Engineer: An alanine in a helix of our target offers the starting nanobody both its side chain for packing and its backbone for hydrogen bonding. The target is UPF0122 protein M1R53_03190, from Eubacteriales.

Target sequence: MKVLDDYIYIGRLLDFYGSLLTESESKSVDYYYNEDYSLTEIAELLSISRQAVSLNIKRAIDKLKSFEDALKLIEKFEKKKEDKEKLEIIFKGLSSCDDIDEIKGRIKEAEEIIKEM

Starting nanobody: EVQLVESGGGLVQPGGSLRLSCAASGVSTSNSAMGWFRQAPGKGREFVATHLIYGTEERTNYADSVKGRFTISRDNAGNSVYLQMNSLRAEDTAVYYCLFLQLDPLTGMILSAYWGQGTQVTVSS

The predicted pose of the binder on its target:
Amino acid sequence: MKVLDDYIYIGRLLDFYGSLLTESESKSVDYYYNEDYSLTEIAELLSISRQAVSLNIKRAIDKLKSFEDALKLIEKFEKKKEDKEKLEIIFKGLSSCDDIDEIKGRIKEAEEIIKEM
Amino acid sequence: EVQLVESGGGLVQPGGSLRLSCAASGVSTSNSAMGWFRQAPGKGREFVATHLIYGTEERTNYADSVKGRFTISRDNAGNSVYLQMNSLRAEDTAVYYCLFLQLDPLTGMILSAYWGQGTQVTVSS
Repeated sequence: MKVLDDYIYIGRLLDFYGSLLTESESKSVDYYYNEDYSLTEIAELLSISRQAVSLNIKRAIDKLKSFEDALKLIEKFEKKKEDKEKLEIIFKGLSSCDDIDEIKGRIKEAEEIIKEM
Repeated sequence: EVQLVESGGGLVQPGGSLRLSCAASGVSTSNSAMGWFRQAPGKGREFVATHLIYGTEERTNYADSVKGRFTISRDNAGNSVYLQMNSLRAEDTAVYYCLFLQLDPLTGMILSAYWGQGTQVTVSS
């Protein structure tokens, strides 16, 4: 039932937005996706019904997704990461470049990326 | 000590307008988001509109259901946010909650979050 892509995506949502969940919601999602506990095990740990755990997890995931829709903080983080990778490629290319006009062009490229960061 | 004071809710006919206000006190407004979520009876709390200040960036986002009808704005000090709601529909009926988020200036992660107590908006003929 839990696939690797769900683990990764929910983990990112929790990293950015977990502080916006109630403690019960946050613990339920964390146990289920990060600690790989079953619904029954979580219910015992939290002293609530298995149905309540399932509902908490669904509600928490829906909340996490709505926060990314509202704030796009994960999207912004990924854009910064992409821009950093582009700059690293430009910098490594400069270390092997002897043509002054090409060097100037690559520096301008880097300046354009930094300007928009 | 953080307080969010919401106002501007009420009863309005379809097609009418309302303006919601939310004032935050006890907050730092650089690297912060303010905005509105709403909750209709029997439903979860859903995103409406946000205003983000992060570094030199300012950004607004709207739920698809309100684009073109609602406009979010923030005062120059950044501790008050407003939602101008035009062309109101029955499906806009909900409790509207103000949200304030403080963000880490280096990472963009949420450091703290505060919700208002909500203001009722009812759209009924």

How should I read the comparisons?

Analyst: Every structure and every verdict on binding here comes from computation, with no measurement behind it. Each round is compared with the template, the best design so far. Numbering is sequential along each chain, without an antibody scheme, and substitutions are always in the binder. That alanine is target A70.

Engineer: Round one is T50W, in CDR2. The threonine hydrogen-bonds to the backbone of target A70 and rests against A70 and L71. What happens?

Analyst: Predicted affinity is lower, and the nanobody cannot be placed reliably on the target. Tryptophan is probably too bulky for a position so close to the target's backbone.

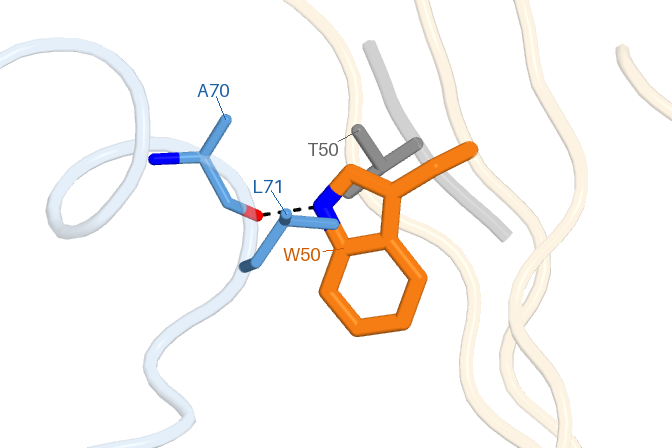
T50W beside target A70 and L71, with the old side chain gray, the new one orange and target residues blue. Throughout, dashed lines are the polar contacts of just the one model drawn; the description keeps to bonds found in a majority of the models.

Engineer: What about M109L in CDR3, where methionine lies against target D15 and F16?

Analyst: The modelled interaction is about as strong as before. Leucine keeps F16 and gives up D15, suggesting that simple packing against the aspartate adds little. The template retains methionine.

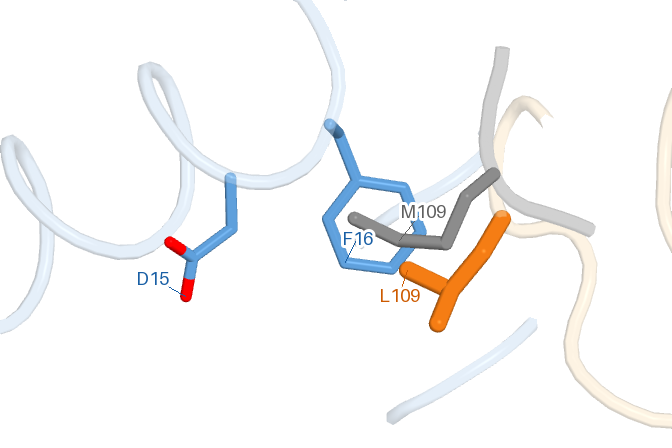
M109L with target D15 and F16.

Engineer: Round three is A33G, in CDR1. The alanine only grazes target L71.

Analyst: Predicted affinity is essentially unchanged. Glycine makes no lasting contact, and the missing methyl group apparently contributes little. The starting design remains the template.

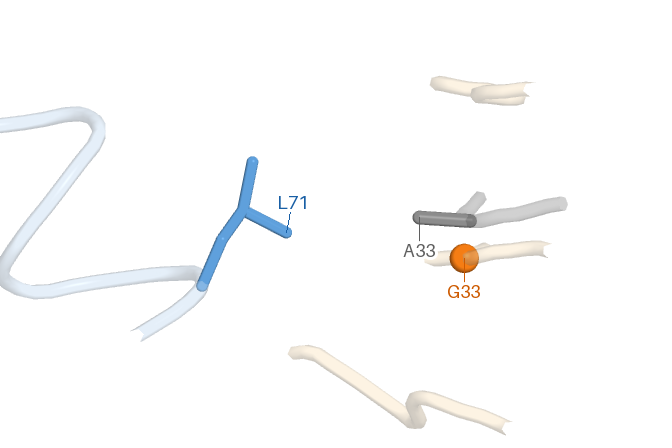
A33G with target L71.

Engineer: Now R59N and I110L together. R59, in CDR2, leans on target K72, while I110, in CDR3, meets target Y17, L20 and L73.

Analyst: The pair ties with the template in silico and is set aside. N59 hydrogen-bonds to target K76, and L110 retains only target L20. Binder N61 gains a hydrogen bond to the backbone of target D69, while binder Y54 leaves K76. The polar gains may offset the lost packing.

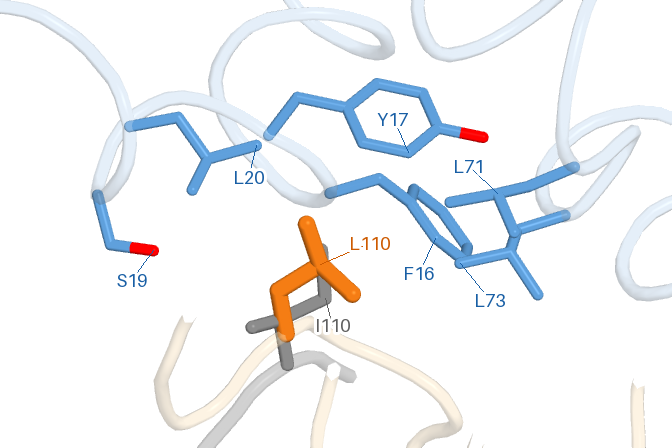
I110L among target F16, Y17, S19, L20, L71 and L73.

Engineer: Round five pairs R59Y with I110K, again replacing the arginine by target K72 and the isoleucine on Y17, L20 and L73.

Analyst: This pair is computed to be unfavorable, and no dependable binding arrangement emerges. A charged lysine facing that largely nonpolar patch is a plausible cause, but its effect cannot be separated from the tyrosine's.

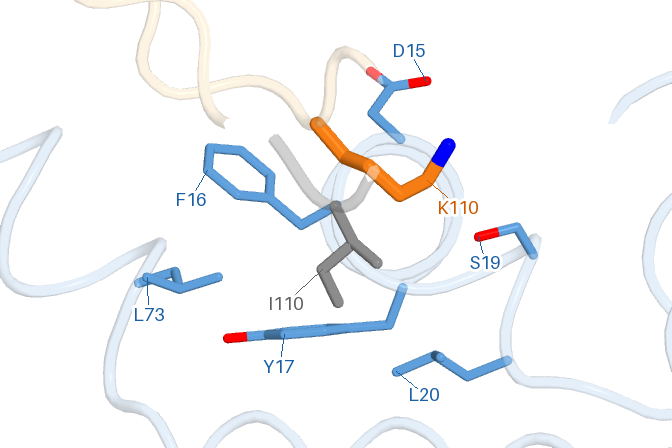
I110K with target D15, F16, Y17, S19, L20 and L73.

Engineer: How does G108M fare? This CDR3 glycine just brushes target L73.

Analyst: The modelled interaction gets stronger, and G108M enters the template. Methionine reaches target L73, K76 and F77, and its flexible, nonpolar chain probably covers surface that glycine leaves open. Elsewhere, binder L52 meets target L73, binder Y54 meets target K80, and binder N61 hydrogen-bonds to the backbone of target D69.

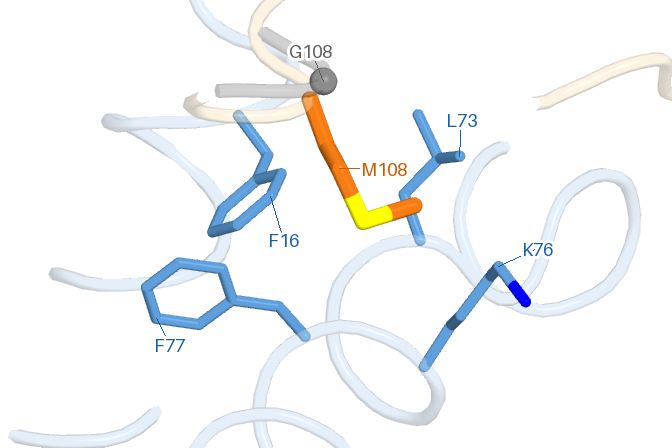
G108M with target F16, L73, K76 and F77.

Engineer: Round seven is L106W, also in CDR3. The leucine has no persistent contact with the target.

Analyst: Predicted affinity stays level. Tryptophan finds no steady partner either, so its extra surface seems to go unused. Leucine stays.

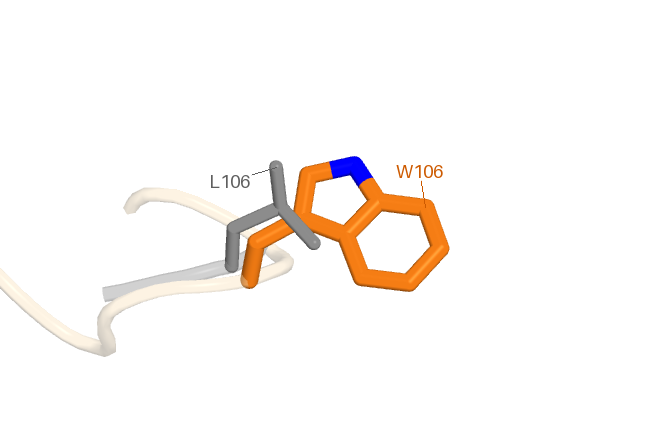
L106W, with no target residue near enough to be drawn.

Engineer: And M109Y, replacing the methionine on target D15 and F16?

Analyst: It is computed to be neutral and is not adopted. Tyrosine touches only F16, as leucine does there, and binder L52 loses target L73. An aromatic ring alone appears to offer no advantage over methionine.

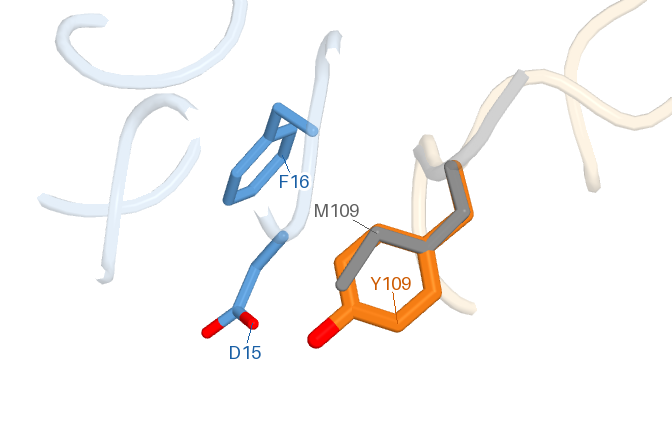
M109Y beside target D15 and F16.

Engineer: Round nine is L101F, in CDR3. In the current template, the leucine sits against target L71.

Analyst: The two perform alike in silico, so L101 remains. Phenylalanine spans target L20, F67 and L71, and binder F37 picks up target A70. However, binder N61 loses its bond to target D69, and binder M108 comes off target L73. The larger ring may simply trade fit in one place for fit in another.

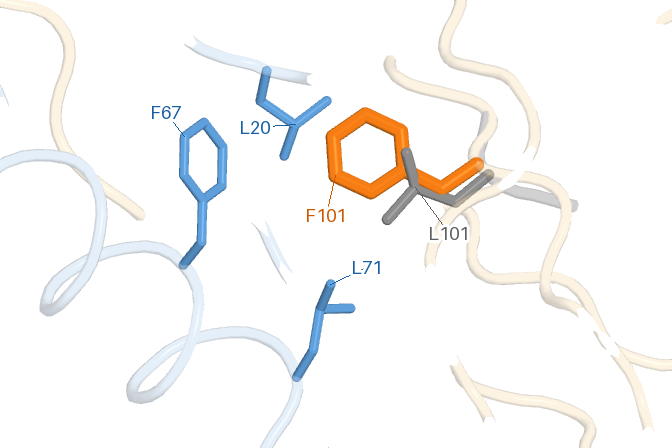
L101F with target L20, F67 and L71.

Engineer: What does I110T do? The isoleucine currently contacts target Y17 and L20.

Analyst: The modelled interaction holds steady, and the template keeps isoleucine. Threonine hydrogen-bonds to the backbone of target F16 through both its side chain and its backbone, and its backbone also bonds to target S19. Binder M108 gains target K80, and binder A113 gains target L20. These contacts seem to compensate for the isoleucine's packing.

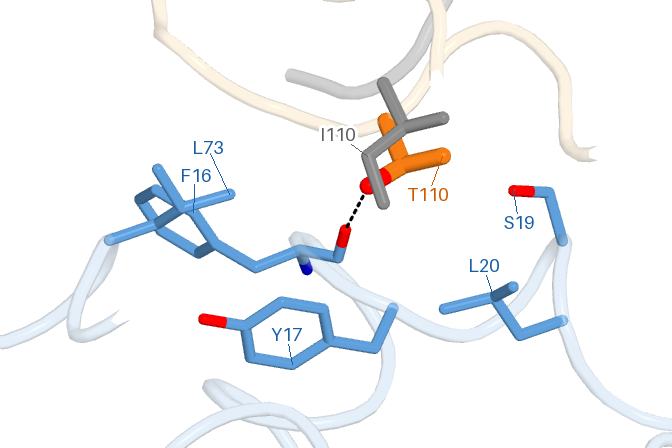
I110T among target F16, Y17, S19, L20 and L73.

Engineer: Round eleven is T50Y. The threonine still bonds to the backbone of target A70 and touches A70 and L71.

Analyst: It underperforms the template in silico. Tyrosine leaves A70, instead lying against L71 and bonding to its backbone. Binder L52 shifts from target L73 to K76 and binder I110 gains target F16, but binder F47 loses target D69, and the salt bridge from binder E57 to K76 breaks. Taken with T50W, this suggests that a large ring here disturbs how the nanobody sits.

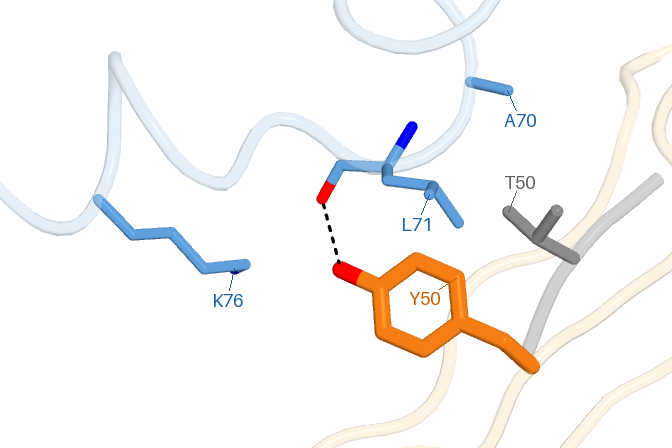
T50Y with target A70, L71 and K76.

Engineer: Next come R59K and M109H. The arginine now only skims target K72, and the methionine rests on target D15 and F16.

Analyst: Predicted affinity is higher, and both are carried forward. Histidine preserves the packing against D15 and F16 and adds a hydrogen bond to D15, while K59 hardly reaches target K76. Binder L52 also gains K76, and binder E57 forms a salt bridge with target K80. A polar ring plausibly suits an acid next to an aromatic residue, though this round cannot credit either substitution alone.

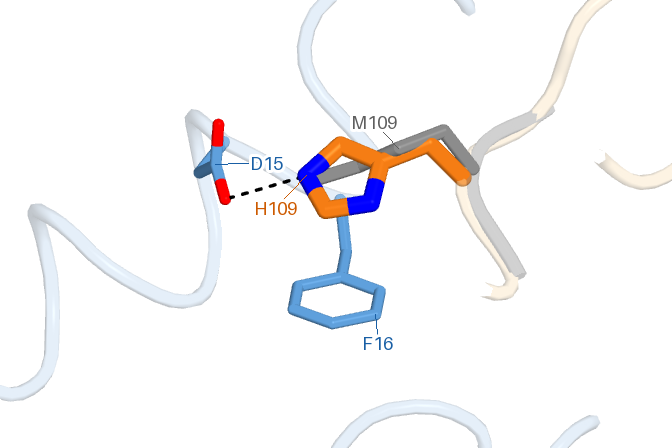
M109H with target D15 and F16.

Engineer: Round thirteen is Y54S, in CDR2, where tyrosine lies along target K80.

Analyst: The substitution is computed to be favorable and joins the template. Serine makes only glancing contact with target K76 and K80. Binder M108 gains K80, while binder L52 loses K76 and binder E57 loses its bridge to K80. Removing the ring may make room for the methionine, but the contacts do not clearly explain the gain.

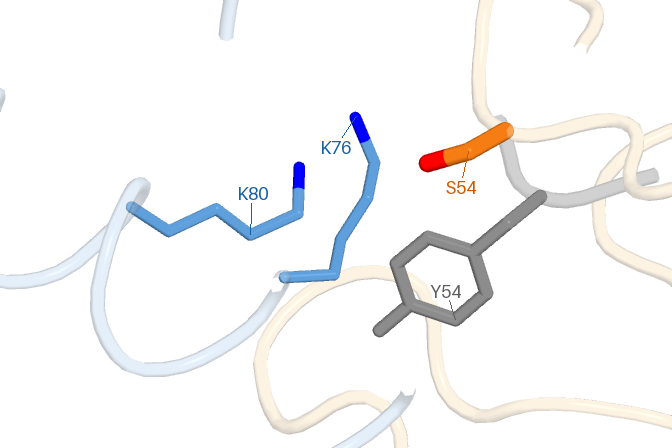
Y54S beside target K76 and K80.

Engineer: What about P105A with L106Y, in CDR3? The proline grazes target K80, and the leucine grazes target F77 and K80.

Analyst: There is no appreciable change in predicted affinity, and neither is kept. The new residues make the same marginal contacts, which suggests that this stretch of the loop lies at the rim of the interface.

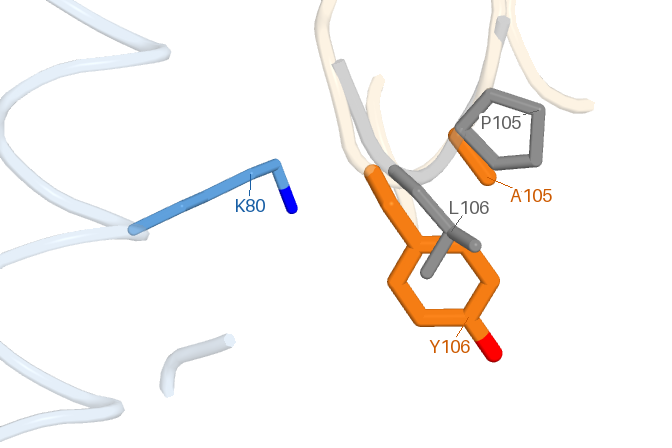
P105A and L106Y with target K80.

Engineer: Round fifteen combines M108G and H109Y. The methionine covers target L73, K76, F77 and K80. The histidine touches target D15 and F16 and hydrogen-bonds to D15.

Analyst: The modelled interaction gets much weaker. Glycine scarcely reaches target F16 and L73, and tyrosine keeps F16 but loses D15, although binder F47 gains target D69. Stripping contacts from neighboring positions probably loosens the hold of CDR3, but the pair alone does not show each one's share.

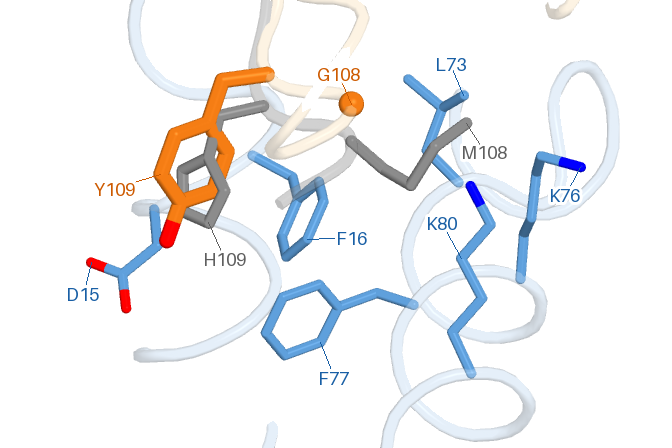
M108G and H109Y with target D15, F16, L73, K76, F77 and K80.

Engineer: And M108G by itself, replacing that same methionine on target L73, K76, F77 and K80?

Analyst: Predicted affinity is lower, though the drop is smaller than with the pair. Glycine merely brushes target F16, L73 and F77, and binder I110 loses L73. This isolates a contribution from the methionine side chain and suggests that H109Y adds to the loss in the preceding round.

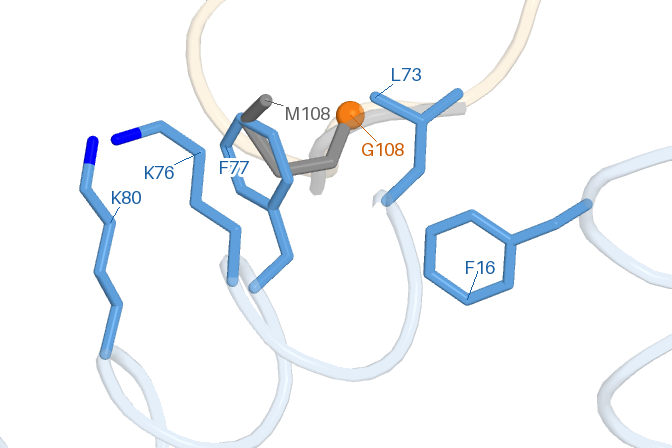
M108G with target F16, L73, K76, F77 and K80.

Engineer: Round seventeen is M108E. The methionine's partners are again target L73 and F77 and the lysines K76 and K80.

Analyst: Glutamate underperforms methionine in silico. It still lies against L73, K76 and F77, and even forms a salt bridge with K80, while binder S54 gains a hydrogen bond to K76. The likely cost is pulling a charged group out of water beside leucine and phenylalanine, which the bridge may not repay.

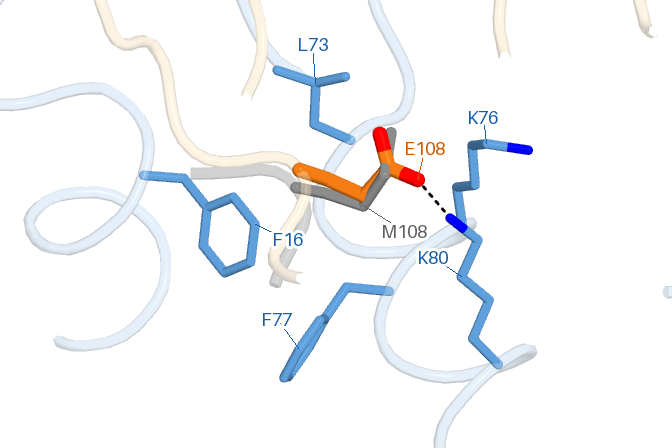
M108E among target F16, L73, K76, F77 and K80.

Engineer: How about E57D, in CDR2? The glutamate forms a salt bridge with target K76.

Analyst: It is computed to make little difference, so glutamate stays. Aspartate preserves the bridge, perhaps because the flexible lysine accommodates a shorter acid. Binder W115 loses its contact with target F67 at no evident cost.

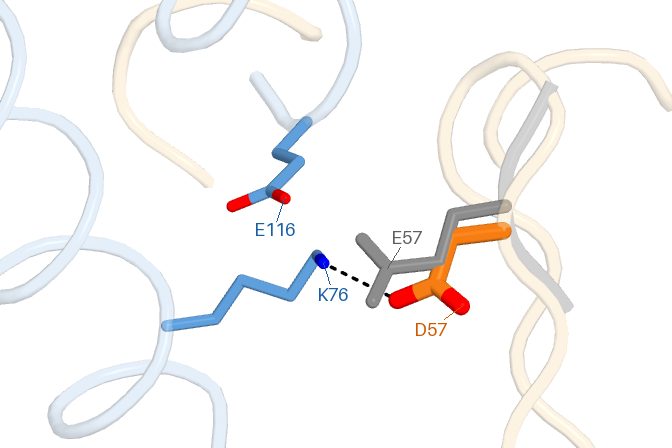
E57D with target K76 and E116.

Engineer: Which design comes out best overall?

Analyst: The template from round thirteen, carrying Y54S, R59K, G108M and M109H. It outperforms the starting design in silico by a large margin, with moderate confidence in its predicted interface.

Final nanobody: EVQLVESGGGLVQPGGSLRLSCAASGVSTSNSAMGWFRQAPGKGREFVATHLISGTEEKTNYADSVKGRFTISRDNAGNSVYLQMNSLRAEDTAVYYCLFLQLDPLTMHILSAYWGQGTQVTVSS

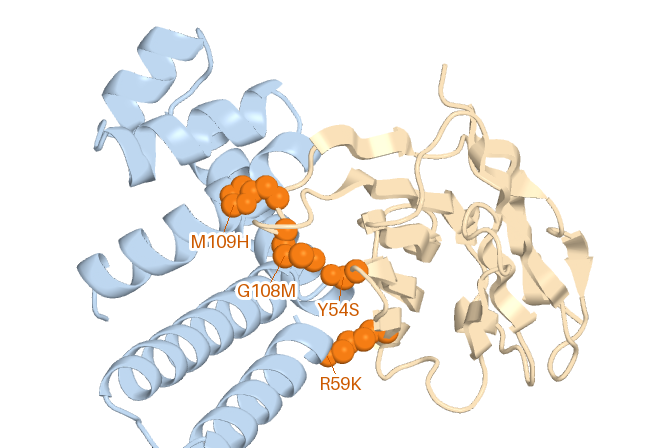
The whole final complex, with the target pale blue, the binder pale orange and side chains that differ from the start as orange spheres.

Engineer: So what does this target want from a binder?

Analyst: The predictions favor nonpolar coverage of its helices, supported by well-placed polar contacts. The clearest preference is for a long, uncharged side chain at binder position 108, where methionine spans target L73, K76, F77 and K80. Beside it, histidine at 109 meets target D15 and F16, although its gain appears together with R59K. Binder I110 covers target Y17, L20 and L73, with threonine tolerated in its place, and binder L101 and L103 cover target L71 and L73 respectively.

Outside CDR3, the predictions favor a small threonine at 50, bonded to the backbone of target A70, and serine over tyrosine at 54. Either acid at 57 pairs with target K76. Binder K59 sits close to that same positive charge, so it is not clearly an asset. The framework takes part too, with F37 and W115 on target F67, F47 on target A70, and N61 bonded to the backbone of target D69 and A70.

They disfavor large aromatics at 50, glycine or glutamate at 108, and the combination of R59Y with I110K. Extra bulk at 101 or 106 brings no predicted benefit, and a new salt bridge need not make up for placing charge beside a nonpolar patch.